# Nanobody variants against a DUF3558 protein

The target was a DUF3558 domain-containing protein from Actinokineospora. The site lay across several strands, their neighboring loops and a short piece of helix, with a mix of charged and nonpolar side chains.

Target sequence: MSTTATTPVAAIDPCEWLPDSVVRELEITTPARPKKLKAGASCRWRAEKPVIADSFSIDITYYQDRGLTDFKGDQPRTPVRVGQHEGFQTLDDSKTGCVVALGLTDTSSVDIYVLGGPESQWCATANTVANQVESKVP

Starting nanobody: EVQLVESGGRLVRTGGSLRLSCAASGSVDKIWVAGWFRQAPGKEREVVALIHVFLGILWHADFVKGRFTISRDNAKNTVYLQMNSLKPEDTAVYYCAAQLYGNYGLYWGQGTQVTVSS

Folding the sequences together gives this model.
């Protein structure tokens, strides 16, 4: 006889979602840095470049209690589909980076945020990361 | 939430210098990006300079490169804008803004008027 077990929220670790091959391709220079949230988890990577304006960071954040309708930002949103997940792409309001936000349930979501670097690469990098981590998102 | 209070705006002559300050309080440990925007009468608000707090990177709009410098004092949670070689077209209300972790919108200060006379 089997029983259903509830997976602990703390078992989510976005730092394990980004493949090492993508870390190398993006020339990430720092170790993955996890951060715990009250109802979620985040991970940050940094690519520190010789030309400082080319440096960027990537944050992948799982929100257990925040769906796409809870997204905060006023820039135009472009619908996207990544694997089985629907969402949108948008710039942050400071126009320093691009967010790909993916809906998981009505009340949960994942953000892939690329901050810094060449403007032409912000959304491209965010979408690349989104496609690479999608199969690991709950 | 954060509260942002700008100071230092005043009347200066063309070619002059001015330093603006923005003191942050509240959830200051969550500030991801901080910086300065400006709005001249009849124009849209535009970004002037930003600091990527975690990257330690300074970004300046092309129209101010070489003249304006953004900096941050971590101990005081204060962001500065040093403005040199001021021109009449720099006349505007200057706003401090911050973006917090997990929020892609901006918190705004009340603004400080900078007026550059001939």
């Amino acid at each position: 006889m089997s029983t259903t077990a509830t997976t602990p929220v703390a078992a989510i670790d976005p730092c394990e979602w980004l493949p090492d091959s993508v870390v190398r391709e993006l020339e990430i220079t720092t170790p993955a840095r996890p951060k715990k949230l009250k109802a979620g988890a985040s991970c940050r990577w940094r690519a520190e470049k010789p030309v400082i304006a080319d440096s960027f960071s990537i944050d992948i954040t799982y929100y257990q209690d925040r769906g796409l309708t809870d997204f905060k930002g006023d820039q135009p949103r472009t619908p996207v589909r990544v694997g089985q997940h629907e969402g949108f792409q948008t710039l942050d309001d400071s126009k320093t980076g691009c967010v790909v936000a993916l809906g998981l349930t009505d009340t949960s979501s994942v953000d892939i945020y690329v901050l810094g670097g060449p403007e032409s690469q912000w959304c491209a990098t965010a979408n690349t990361v989104a496609n690479q981590v999608e199969s690991k998102v709950p | 939430e954060v509260q942002l209070v700008e100071s230092g705006g005043r009347l200066v002559r063309t070619g002059g210098s001015l330093r603006l300050s923005c003191a942050a309080s509240g959830s200051v440990d969550k500030i991801w990006v901080a910086g300065w925007f400006r709005q001249a009468p009849g124009k849209e608000r535009e970004v002037v300079a930003l600091i990527h707090v975690f990257l330690g990177i300074l970004w300046h709009a092309d129209f101010v490169k070489g003249r304006f410098t953004i900096s941050r004092d971590n101990a005081k949670n204060t962001v500065y804008l040093q403005m040199n070689s001021l021109k009449p077209e720099d006349t505007a209300v200057y706003y401090c803004a911050a973006q917090l972790y997990g929020n892609y919108g901006l918190y705004w200060g009340q603004g400080t008027q900078v007026t550059v006379s001939s």

All structures and effects on binding described here came from computation, not experiment. Each trial changed the working design, meaning the best nanobody up to that point. Residues are numbered sequentially along each chain, not by an antibody scheme.

Trial 1. L50G+G105A changed a CDR2 leucine that grazed target S94 and T96, and a CDR3 glycine that shared a backbone hydrogen bond with target K72. The pair was predicted to impair binding severely. No reliable pose emerged, and neither change could be blamed individually.

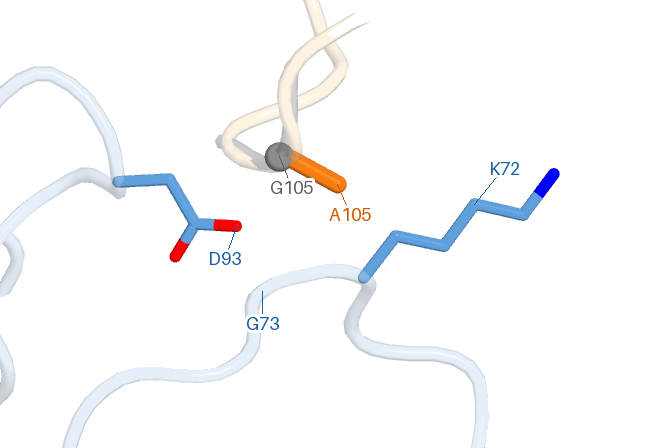
G105A near target K72, G73 and D93, with the old side chain in gray, the new one in orange and target residues in blue. In every panel, a dashed line is a polar contact in that particular model; the text follows the consensus of the predictions, so the two can differ.

Trial 2. L106S replaced a CDR3 leucine that rested against target D93 and S94. It was computed to be highly unfavorable. The nanobody could not be placed with confidence, perhaps because serine was too small and polar to supply the leucine's packing.

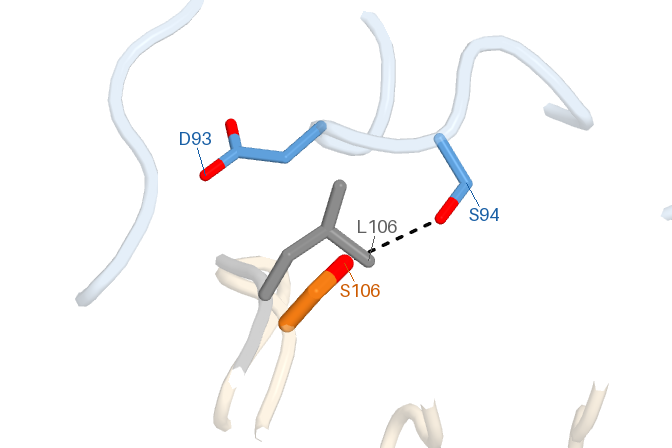
L106S beside target D93 and S94.

Trial 3. W32D put an acid in place of a CDR1 tryptophan that lay against target D59 and Y113. The change was predicted to improve binding and entered the working design. The aspartate formed a salt bridge with target R44, while binder F54 gained packing against target R46 and S57. These gains apparently outweighed the cost of sitting near another negative charge, target D59.

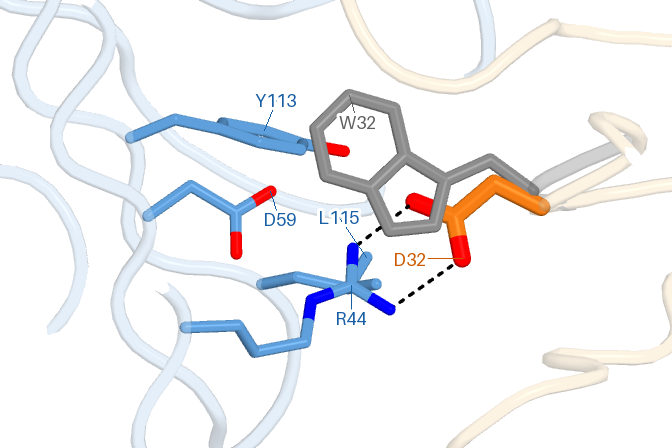
W32D among target R44, D59, Y113 and L115.

Trial 4. V33S+F54Y altered a CDR1 valine touching target L115 and a CDR2 phenylalanine touching target R44, R46 and S57. Predicted binding stayed about the same, and the pair was not kept. The tyrosine reached further, to target R33 and W45, but the serine had no steady partner, and binder Q99 lost contacts with target D92 and S94. Gains and losses may have canceled.

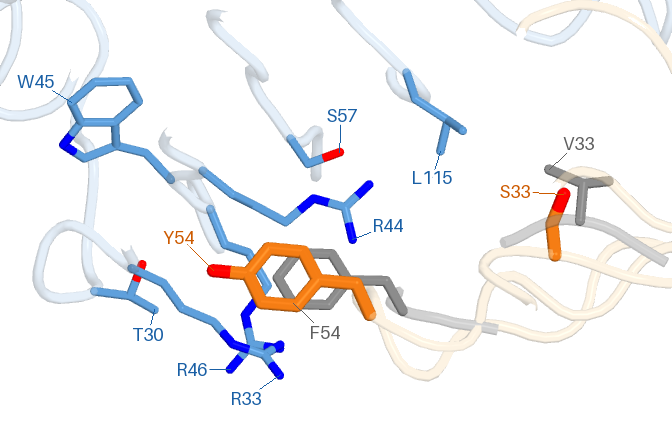
V33S+F54Y with target R33, R44, W45, R46, S57 and L115.

Trial 5. K30D+F54P reversed the charge of a CDR1 lysine that brushed target K35, and replaced the phenylalanine lying on target R44, R46 and S57. Together they were predicted to boost binding, and both were carried forward. The aspartate made a salt bridge with target K35. The proline touched target R44 and L115, with a backbone hydrogen bond to target R46. Turning repulsion into attraction was a plausible reason, though neither change was tested alone.

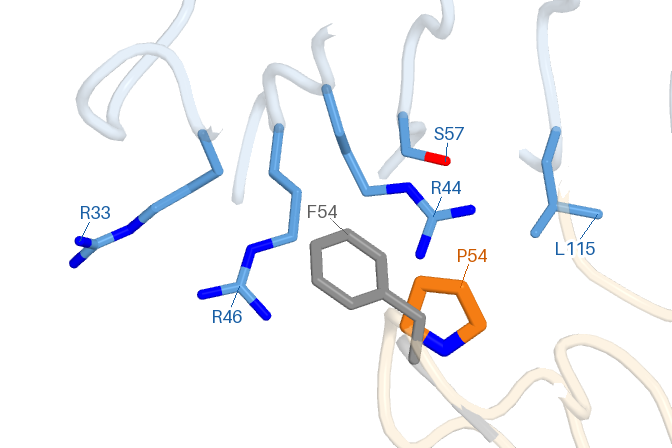
F54P with target R33, R44, R46, S57 and L115.

Trial 6. L55R+Y104H changed a CDR2 leucine that contacted target S55, F56 and L115, and a CDR3 tyrosine in a pocket formed by target F71, D92, V99, D111 and Y113. The combination was predicted to be very damaging. The histidine kept most of the tyrosine's contacts. The arginine paired with target E48 but sat near the positive target R46, to which binder P54 lost its hydrogen bond. Repulsion may have disturbed CDR2, although the histidine could also have contributed.

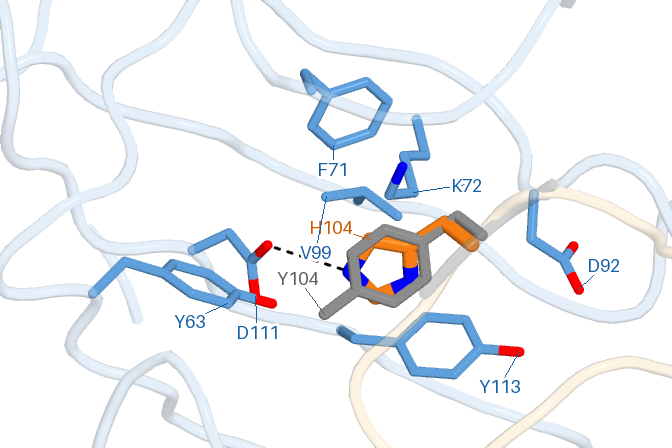
Y104H among target F71, D92, V99, D111 and Y113.

Trial 7. D30E+Y104T lengthened the acid paired with target K35 and replaced the pocket tyrosine, which also hydrogen-bonded to target D111. This was predicted to diminish binding greatly. With no trustworthy pose, there were no contacts to explain the loss or divide it between the changes.

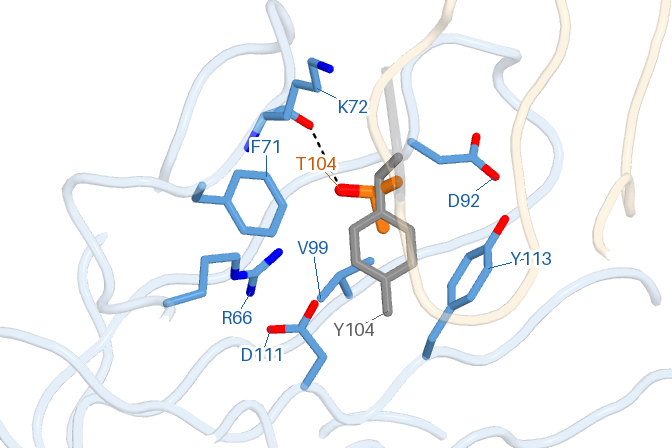
Y104T with target F71, K72, D92, V99, D111 and Y113.

Trial 8. Y104R changed only the tyrosine nestled among target F71, V99, Y113 and their neighbors. The computed effect was strongly unfavorable. The arginine formed salt bridges with target D59 and D111, but lacked the tyrosine's backbone hydrogen bonds to target K72 and D93, and binder Q99 lost its hold on target D92. Reaching for those acids may have pulled CDR3 out of position.

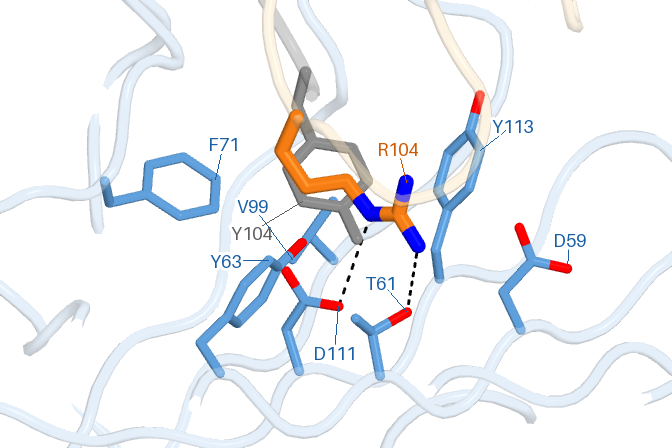
Y104R with target D59, T61, F71, D111 and Y113.

Trial 9. I57L exchanged a CDR2 isoleucine, which touched I52 in the target's helix, for its isomer. The swap was predicted to be tolerated, without a gain, so the working design stood. Leucine made the same contact, suggesting that either nonpolar shape would serve.

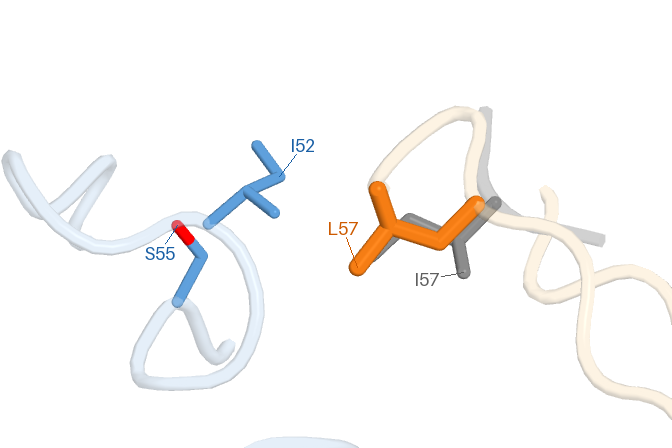
I57L beside target I52 and S55.

Trial 10. H52I replaced a CDR2 histidine that leaned on target T96. It was predicted to be advantageous and joined the working design. The isoleucine touched both target T96 and L115, and binder D32, L55 and I57 each gained packing, though a few contacts with target R44 and K72 were lost. A branched, nonpolar side chain probably suited the threonine's methyl group and the nearby leucine better than a polar ring did.

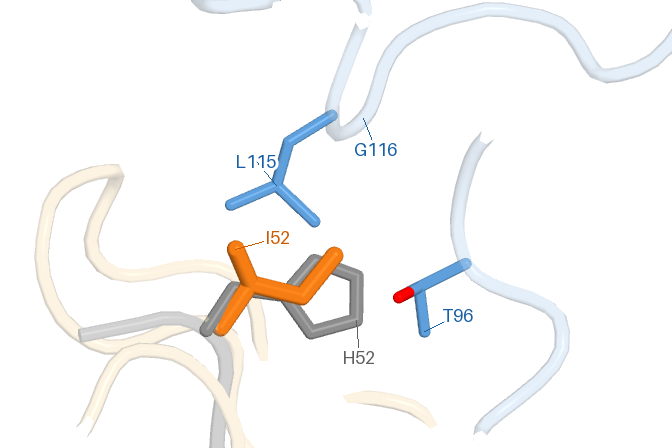
H52I with target T96, L115 and G116.

Trial 11. Y104A removed the ring that contacted target F71, D92, V99, D111 and Y113. The change was computed to be roughly neutral and was not adopted. Alanine still touched target F71 and D92 and kept the backbone bond to target D93, while binder G105 regained its backbone bond to target K72. In this working design the ring seemed dispensable, so the earlier losses may have reflected the incoming side chains or the accompanying changes.

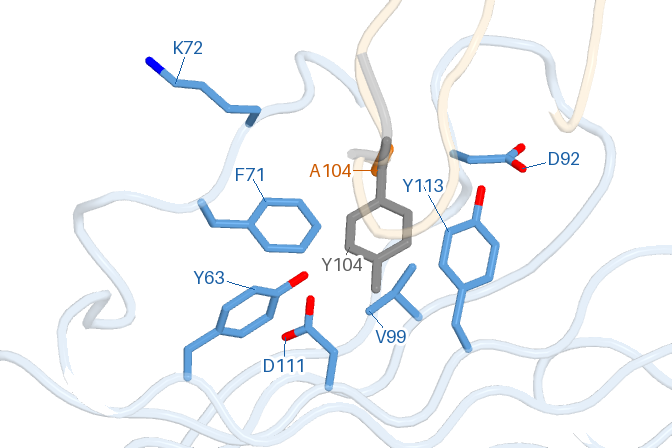
Y104A among target F71, K72, D92, V99, D111 and Y113.

Trial 12. N103D placed a negative charge where a CDR3 asparagine only skimmed target K72. Binding was predicted to be essentially unchanged, and the asparagine stayed. The aspartate was just as peripheral and formed no salt bridge, which likely explained the lack of benefit.

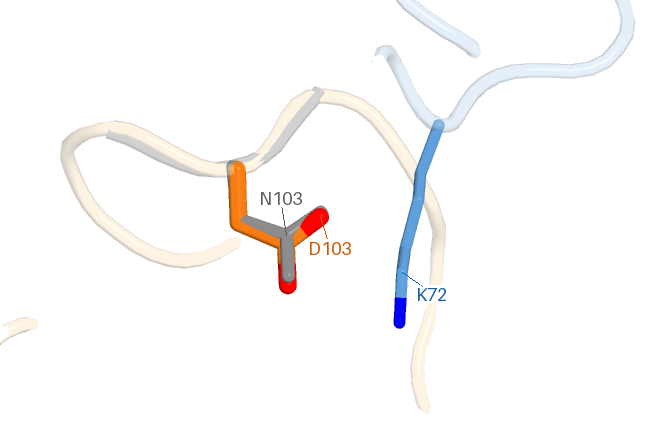
N103D near target K72.

Trial 13. G56F added a large ring to a CDR2 glycine that made glancing contact with target I52. It was predicted to be tolerated but offered no advantage, and was left out. The phenylalanine hardly reached the target either, so its extra surface presumably went unused.

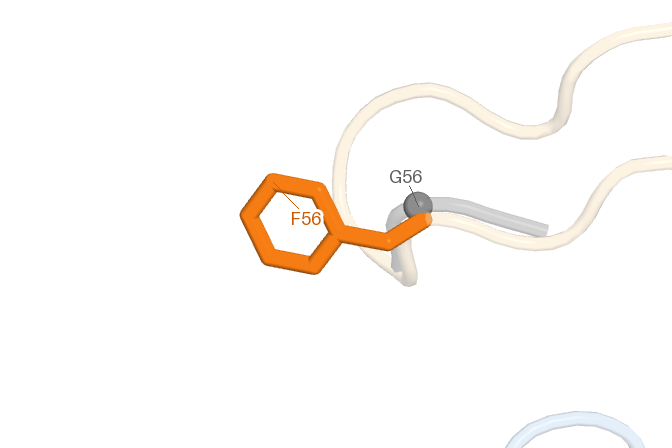
G56F, with no target residue close enough to be drawn.

Trial 14. Y101H shrank a CDR3 tyrosine that spread over target K35, L37, S42, R44 and D59 and hydrogen-bonded to that serine. Computed binding held about level, and the tyrosine remained. Histidine preserved much of the packing and the bond to target S42, and added one to target R44. The smaller polar ring appeared able to do the same job.

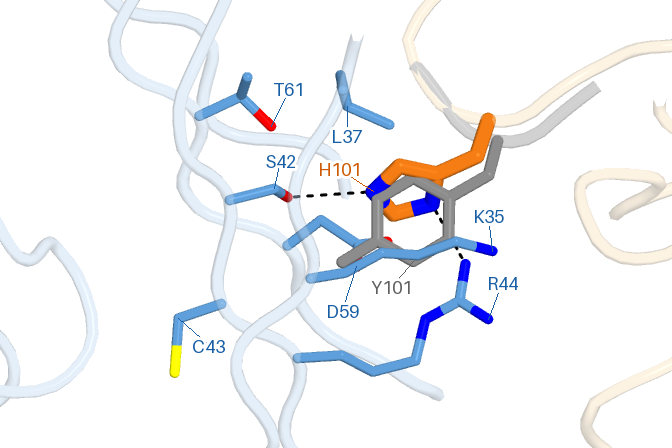
Y101H with target K35, L37, S42, R44 and D59.

Trial 15. I52Q put an amide in place of the binder isoleucine that touched target T96 and L115. It was predicted to impair binding. The glutamine left target T96, contacted target R44 and L115, and hydrogen-bonded to target S57. The pose shifted, and binder D30 lost its salt bridge with target K35. As with histidine, a polar group seemed a poorer match here.

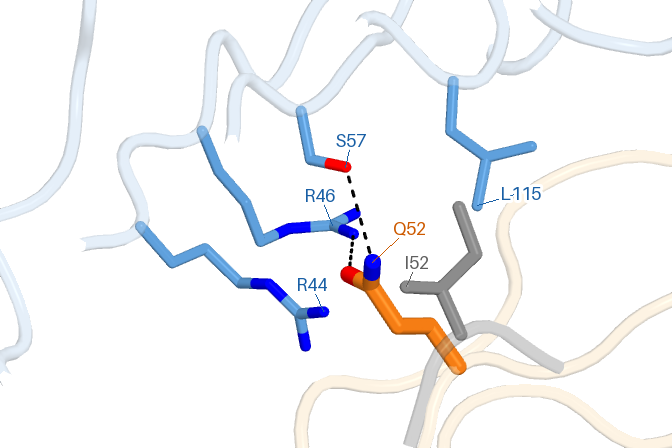
I52Q with target R44, R46, S57 and L115, the old binder laid onto the new pose.

Trial 16. L106Y enlarged the CDR3 leucine resting on target D93 and S94. The result was computed to be unfavorable. Tyrosine kept both contacts and hydrogen-bonded to target S94, but binder Q99 lost its bond to that residue's backbone. Taken with the serine variant, this suggested a preference for a medium-sized, nonpolar side chain.

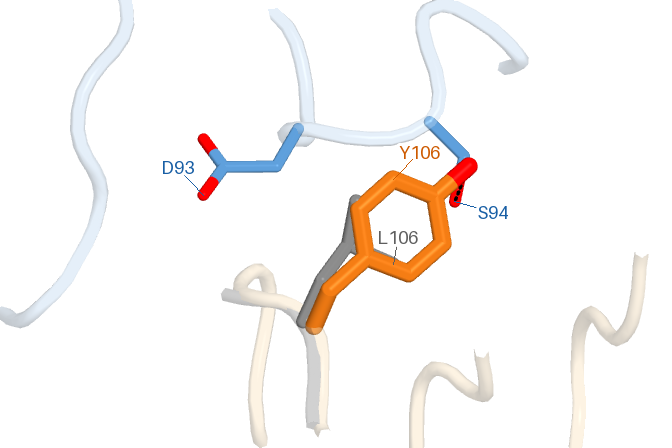
L106Y beside target D93 and S94.

The best design overall came from trial 10 and carried K30D+W32D+H52I+F54P. It was predicted to bind far better than the starting nanobody, and its interface was modelled with confidence.

Final nanobody: EVQLVESGGRLVRTGGSLRLSCAASGSVDDIDVAGWFRQAPGKEREVVALIIVPLGILWHADFVKGRFTISRDNAKNTVYLQMNSLKPEDTAVYYCAAQLYGNYGLYWGQGTQVTVSS

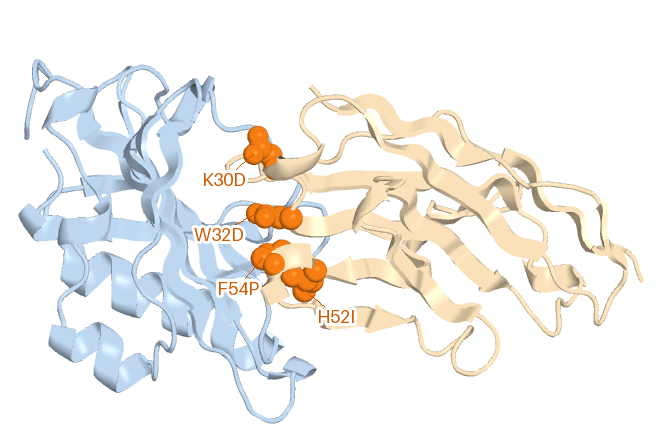
The final complex, with the target in pale blue, the binder in pale orange and side chains that differ from the start as orange spheres.

Against this target, the predictions favored acids in CDR1: binder D32 facing target R44, and binder D30 facing target K35, though D30 was only introduced together with P54. In CDR2 they favored isoleucine at binder position 52, against target T96 and L115. Nonpolar binder L55 and I57 extended that surface, and binder P54 made a backbone bond to target R46.

In CDR3, the favored arrangement had binder Q99 hydrogen-bonding to target D92, S94 and Y113, a tyrosine or histidine at binder position 101, and leucine at 106. Binder position 104 accepted tyrosine or alanine, both with a backbone bond to target D93. The predictions argued against arginine at binder position 104, polar residues at 52, and serine or tyrosine at 106, and less certainly against a positive charge beside target R46. New salt bridges and hydrogen bonds tended not to help when they came at the expense of existing ones.